Fitting a nanobody to a DUF2513 domain-containing protein

The site on this target, a DUF2513 domain-containing protein, mixes two kinds of chemistry. Valines, isoleucines, a methionine and a phenylalanine offer nonpolar surface, while acidic and amide side chains lie among them. A binder has to cover the first kind without stripping the second of water and leaving it unpartnered. All structures and changes in binding described here are computed, not measured.

Target sequence: MELKNDCIRDVLLTVERQEFETQVSSFEIQNKISEYELNDIIYTIKKLKEAGFLEVVTVMDSAQFIVIDITYNGHLLLNDIRDDKVWKKTKEHASKLSSVSISILQQLATAKAKQMLGLQ

Starting nanobody (VHH): QWQLVESGGGLVQAGGSLRLSCTASGFTFKILFMGWYRQTAGNEREWVAFIDPGGATYYADSVKGRFTISRDNAKNTVYLQMNSLKPEDTAVYYCAALATVRIGGRPYFPEYWGQGTPVTVSS

Predicted structure:
Amino acid sequence: MELKNDCIRDVLLTVERQEFETQVSSFEIQNKISEYELNDIIYTIKKLKEAGFLEVVTVMDSAQFIVIDITYNGHLLLNDIRDDKVWKKTKEHASKLSSVSISILQQLATAKAKQMLGLQ
Amino acid sequence: QWQLVESGGGLVQAGGSLRLSCTASGFTFKILFMGWYRQTAGNEREWVAFIDPGGATYYADSVKGRFTISRDNAKNTVYLQMNSLKPEDTAVYYCAALATVRIGGRPYFPEYWGQGTPVTVSS
């Protein structure tokens, strides 16, 4: 299944909007960003967990994925991609390759953020 | 002691309807995430429908448009209205509850399962 770059950013932003010491389920996330199908939301959450960006608990015979928190590394990724100008440029460069890993996506976003701030 | 008790199962002809009920006791019902699962012989239990504490509902694709989950917090009861039943809906139907418990700020999500109510849909 394709890992959609916009879904990565939208899931992270949705989780960040949660109040401190709360959690959000895969169903609740899908309701908040209903442009994605439930399977896209679940797949994205699973991959962000595997990559170490989200803390996730699987419940109810794997029907539900509860996001407890964004990890430190997840916040680093989100900080680089939250800005719309950085994100647009990151996606433009990522699209020149047929697909990129989350690790490469993060490196591209960091480079674009530094470039836009005049840091090298 | 907690308890989840399903009722309303039985035999029905294809195209017919049934309403399942699940009464919960020993819980703070209004804060539970409630759901229905089903299991056919020799298969894994599969998700059917969920309802969250705020009343938002979620359905598996196989039942969307035919089944409706609802809750009555005053009666500590969740319902599954099953319409346009098909022989492939034949299963044992289980009520399920998910709670959230925080211990020292860390969340835990204990799961509770009913004993099941059989539903048979004849052709």

Residues are numbered sequentially along each chain, not by an antibody scheme. Each replacement is made in the best design so far, called the reference.

1. F50W replaces a CDR2 phenylalanine that rests against target F27, M60 and A63. Swapped into the reference, it is predicted to boost binding. Tryptophan keeps target F27 and M60 and meets Q64 in place of A63, so its larger ring probably spans this patch more fully. The replacement is carried forward.

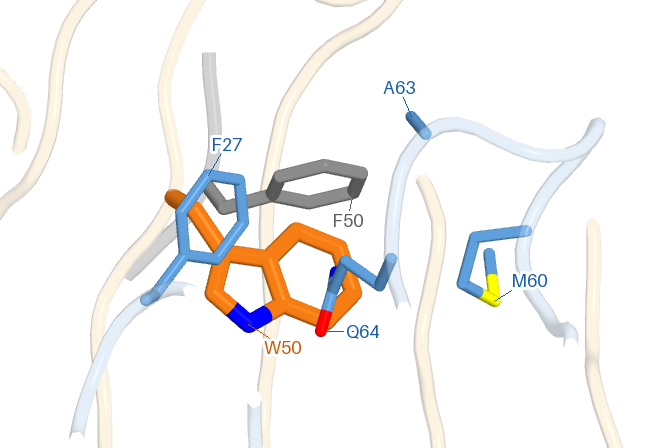
F50W, with the old side chain in gray, the new one in orange, and target F27, M60, A63 and Q64 in blue. Each close-up shows one of several predicted models, with close polar atoms joined by dashes; the description keeps to bonds found in a majority of the models.

2. R102Q changes a CDR3 arginine that lies against target E21 and hydrogen-bonds to its backbone and to target Q23. Against the reference, predicted binding is worse. Glutamine only grazes target Q23, and binder P107 gains a contact there. The shorter side chain seems unable to reach target E21, and arginine stays.

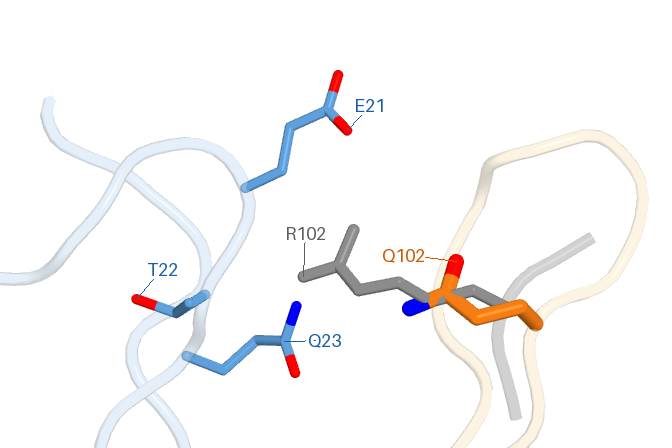
R102Q beside target E21, T22 and Q23.

3. F33L alters a CDR1 ring that touches target Q64 in the starting design but only brushes target E28 in the reference. Adding it should make binding much weaker. Leucine has no lasting target contact. So small a change in contacts does not explain the loss, though the ring may support neighboring binder side chains. Phenylalanine stays.

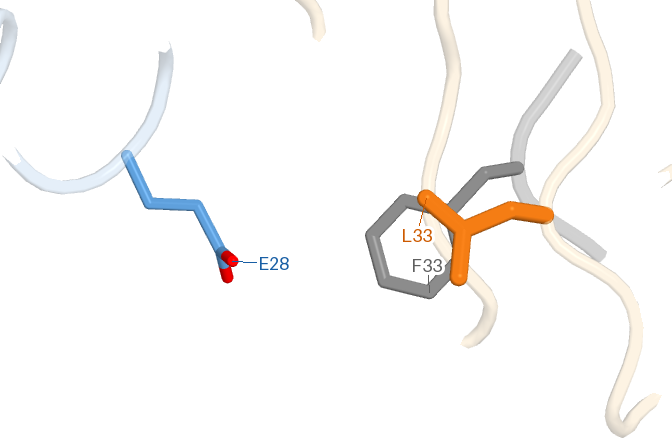
F33L beside target E28.

4. F109L replaces a CDR3 ring seated on target Q23, V57, I66 and I68. In the model, it severely impairs binding. Leucine touches target V57, V59 and I66 but gives up Q23 and I68, and binder W47 loses target L38. Nonpolar character alone appears insufficient without the breadth of the ring, which is retained.

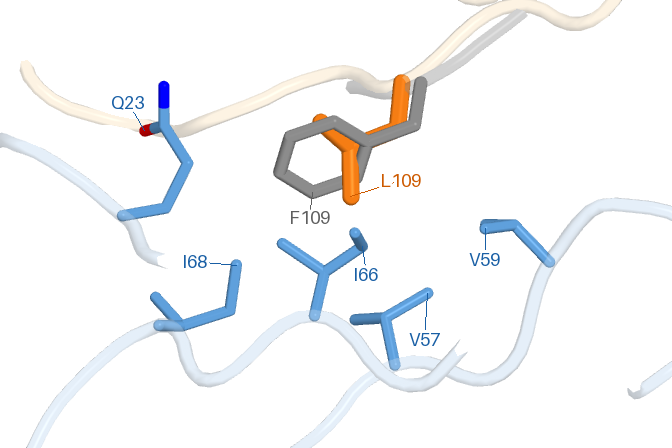
F109L among target Q23, V57, V59, I66 and I68.

5. T100V exchanges a hydroxyl for a methyl on a CDR3 residue that scarcely reaches target Q23. The prediction is better than for the reference. Valine touches that glutamine just as lightly, so target contacts do not account for the gain. A nonpolar group of similar shape may settle the loop better. The reference now carries F50W/T100V.

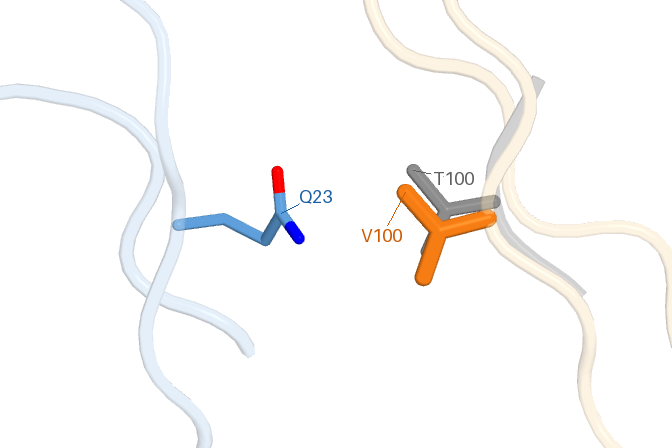
T100V beside target Q23.

6. G105V puts a branched side chain on a CDR3 glycine that has no persistent target contact. Binding is expected to become much weaker. The variant cannot be placed reliably on the target, so its contacts are unknown. Glycine permits backbone angles that valine disfavors, and the loop may need them. Glycine is kept.

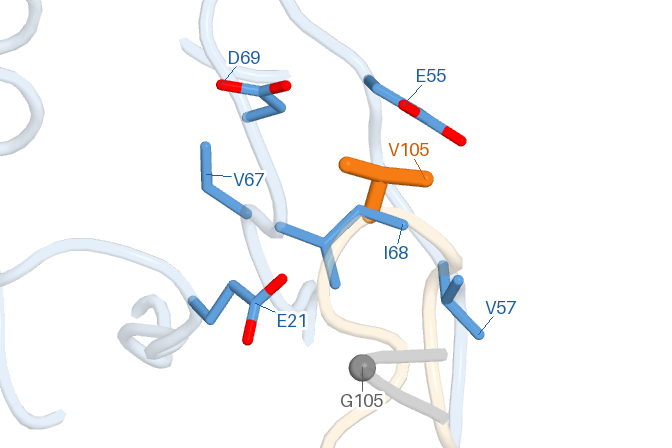
G105V laid onto the reference pose, with target E21, E55, V57, V67, I68 and D69.

7. R102E reverses the charge of the arginine that bonds to target Q23 and the backbone of target E21. The swap impairs predicted binding and is dropped. Glutamate holds no steady contact. Repulsion from target E21 may contribute, but neutral glutamine also falls short, which points to the loss of arginine's contacts as the shared cause.

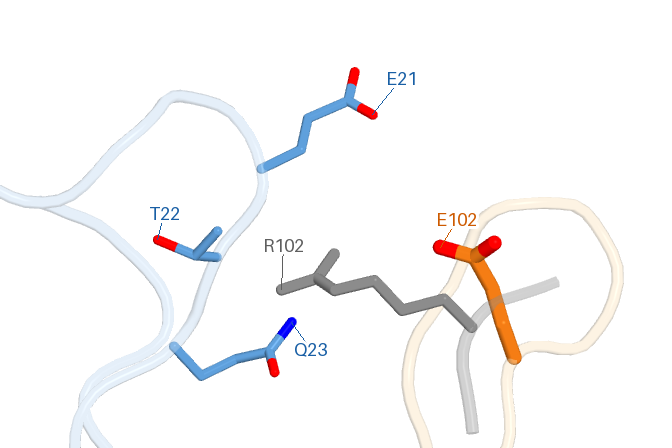
R102E beside target E21, T22 and Q23.

8. V100S puts a small polar residue in place of the valine that skims target Q23. Compared with the reference, computed binding is far worse, and no dependable pose emerges. Together with valine's advantage over threonine, this suggests that branched, nonpolar bulk here helps to shape CDR3. Valine stays.

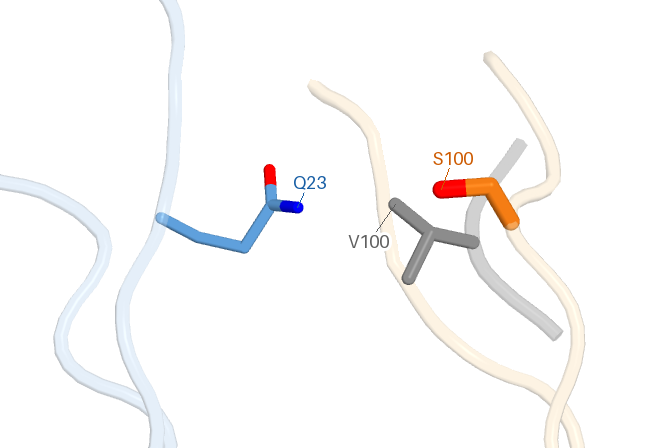
V100S laid onto the reference pose, with target Q23.

9. L98G removes a CDR3 side chain that presses on target V59 and M60. This should weaken binding greatly. The model gives no trustworthy arrangement of the complex. Lost nonpolar packing and a more flexible backbone are both plausible causes, and leucine is retained.

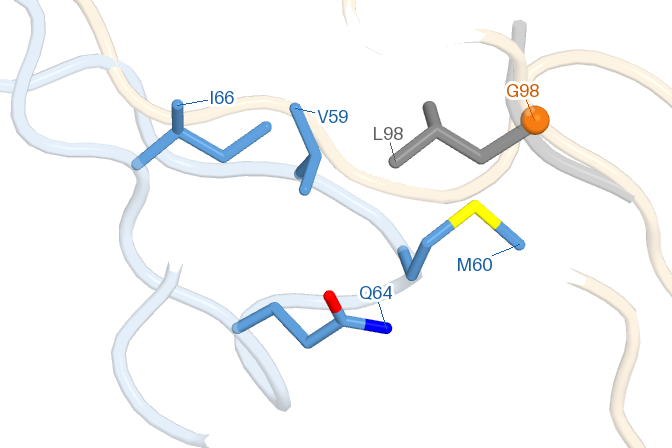
L98G laid onto the reference pose, with target V59, M60, Q64 and I66.

10. Y58I replaces a CDR2 tyrosine lying against the target's helical residues F27 and N31. Introduced into the reference, it lowers modelled binding. Isoleucine keeps target F27 but trades N31 for L38. A purely aliphatic side chain probably suits this partly polar surface less well, and tyrosine stays.

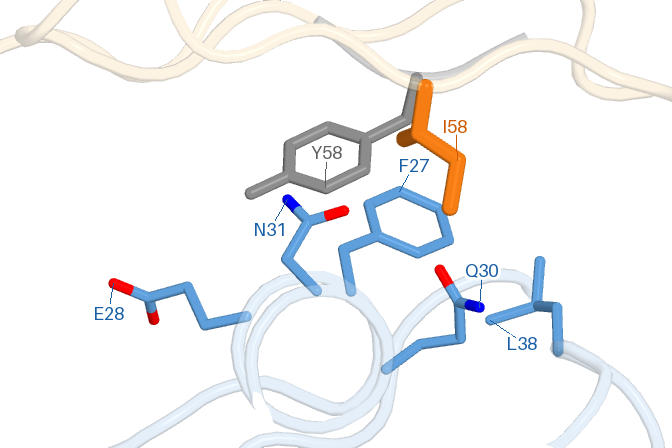
Y58I among target F27, E28, Q30, N31 and L38.

11. D52L removes a negative charge in CDR2 that sits close to another, target E28. The predicted result is worse than the reference. Leucine and binder F33 both settle against target E28, while binder Y58 gains a hydrogen bond to the backbone of target F27 and loses its packing on target N31. These contacts do not clearly explain the result. Aspartate may help organize CDR2, and it is kept.

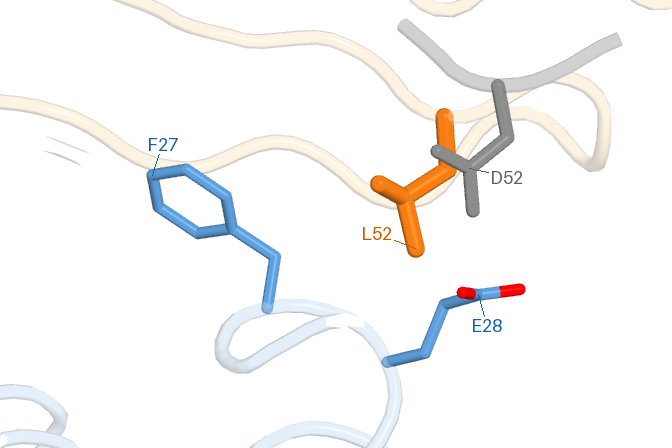
D52L beside target F27 and E28.

12. R102Y substitutes an aromatic side chain for the arginine that engages target E21 and Q23. Adding it should make binding weaker. Tyrosine still hydrogen-bonds to target Q23 but, like glutamine and glutamate, loses E21. That common loss suggests that reaching target E21 is what sets arginine apart. The reference is unchanged.

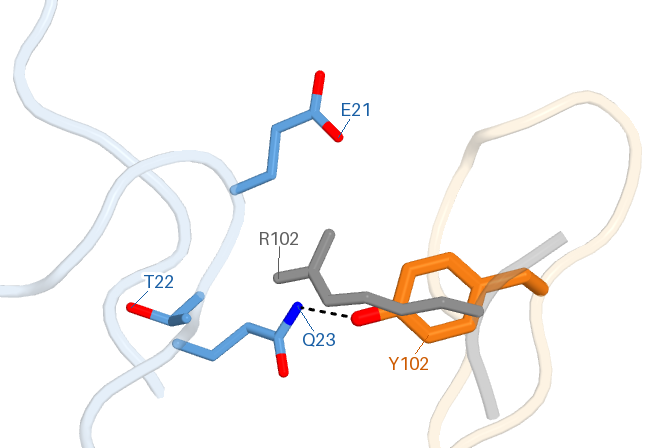
R102Y beside target E21, T22 and Q23.

13. Y58Q puts a flexible amide in place of the ring that covers target F27 and N31. The swap leaves predicted binding about the same. Glutamine rests on target F27 and hydrogen-bonds to its backbone and to target Q30 and N31, while binder F33 gains packing on target E28. These bonds, which an isoleucine side chain cannot make, may offset the missing ring. With no clear gain, tyrosine stays.

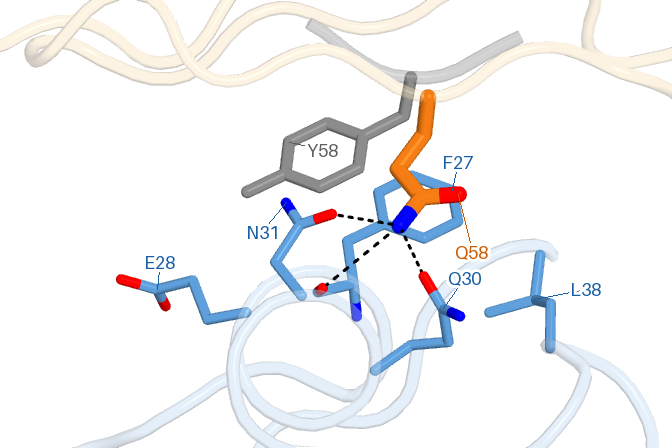
Y58Q among target F27, E28, Q30, N31 and L38.

14. W50Y changes the tryptophan that spans target F27, M60 and Q64. Against the reference, the prediction is far worse. Tyrosine keeps target F27 and Q64 and adds a hydrogen bond to the latter, but it leaves M60. Binder Y37 also loses its bond to that methionine's backbone. Since phenylalanine and tryptophan both reach target M60, the hydroxyl may draw the ring away from it. Tryptophan is retained.

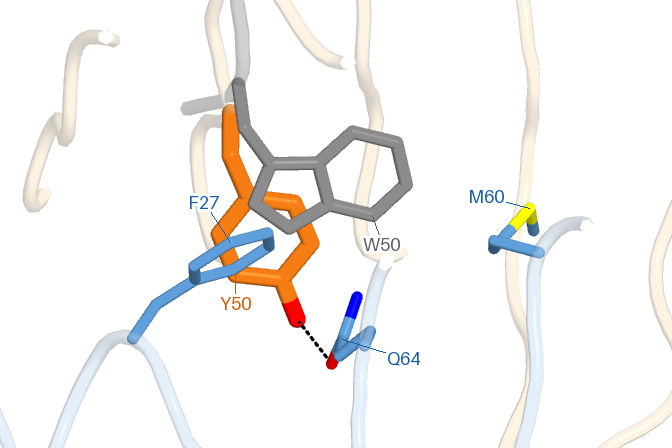
W50Y among target F27, M60 and Q64.

15. F109T shrinks the side chain that covers target Q23, V57, I66 and I68. Binding is expected to be much weaker. Threonine touches only target V57, and distant contacts shift. Binder Y37 and W47 lose target A63 and L38, and binder R45 loses its salt bridge to target D61. Binder F33 gains target I66, while binder D52 and Y58 bond to target S25 and the E28 backbone, respectively. As the leucine variant also suggests, the ring probably helps seat the whole nanobody, and it stays.

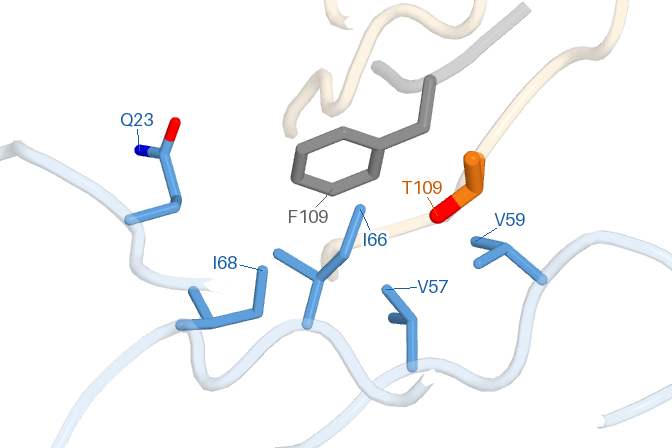
F109T among target Q23, V57, V59, I66 and I68.

The best design overall is F50W/T100V. Its interface is modelled with confidence, and it is predicted to bind far better than the starting nanobody.

Final sequence: QWQLVESGGGLVQAGGSLRLSCTASGFTFKILFMGWYRQTAGNEREWVAWIDPGGATYYADSVKGRFTISRDNAKNTVYLQMNSLKPEDTAVYYCAALAVVRIGGRPYFPEYWGQGTPVTVSS

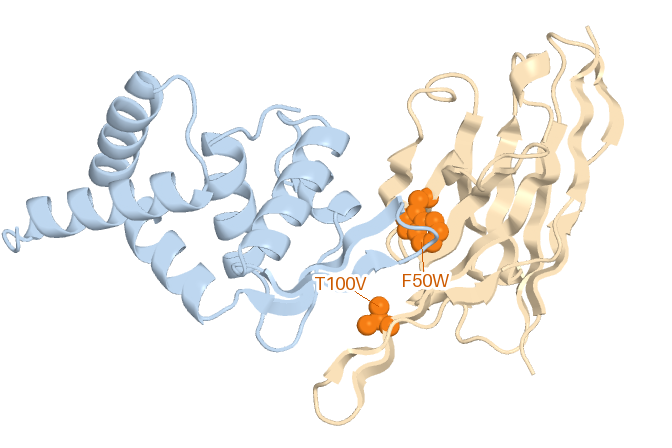
The final complex, with the target in pale blue, the binder in pale orange and the F50W/T100V side chains as orange spheres.

The predictions favor a binder that surrounds target M60 and covers the nonpolar strand residues nearby. In the binder, that means tryptophan at 50, leucine at 98 and a broad aromatic ring at 109. Binder Y37, E111 and W113 also meet the methionine, W47 lies on target F27, and R45 pairs with target D61, although no trial varies these five.

On the polar parts of the site, the predictions favor arginine at binder position 102 for its reach to target E21, and a side chain at 58 that can both pack and hydrogen-bond, either tyrosine or glutamine. Positions with little target contact matter too, with phenylalanine preferred at 33, valine at 100 and glycine at 105. The models argue against shrinking the nonpolar anchors, giving up target M60 for a new hydrogen bond, or exchanging binder D52 for leucine simply because a like charge lies near it.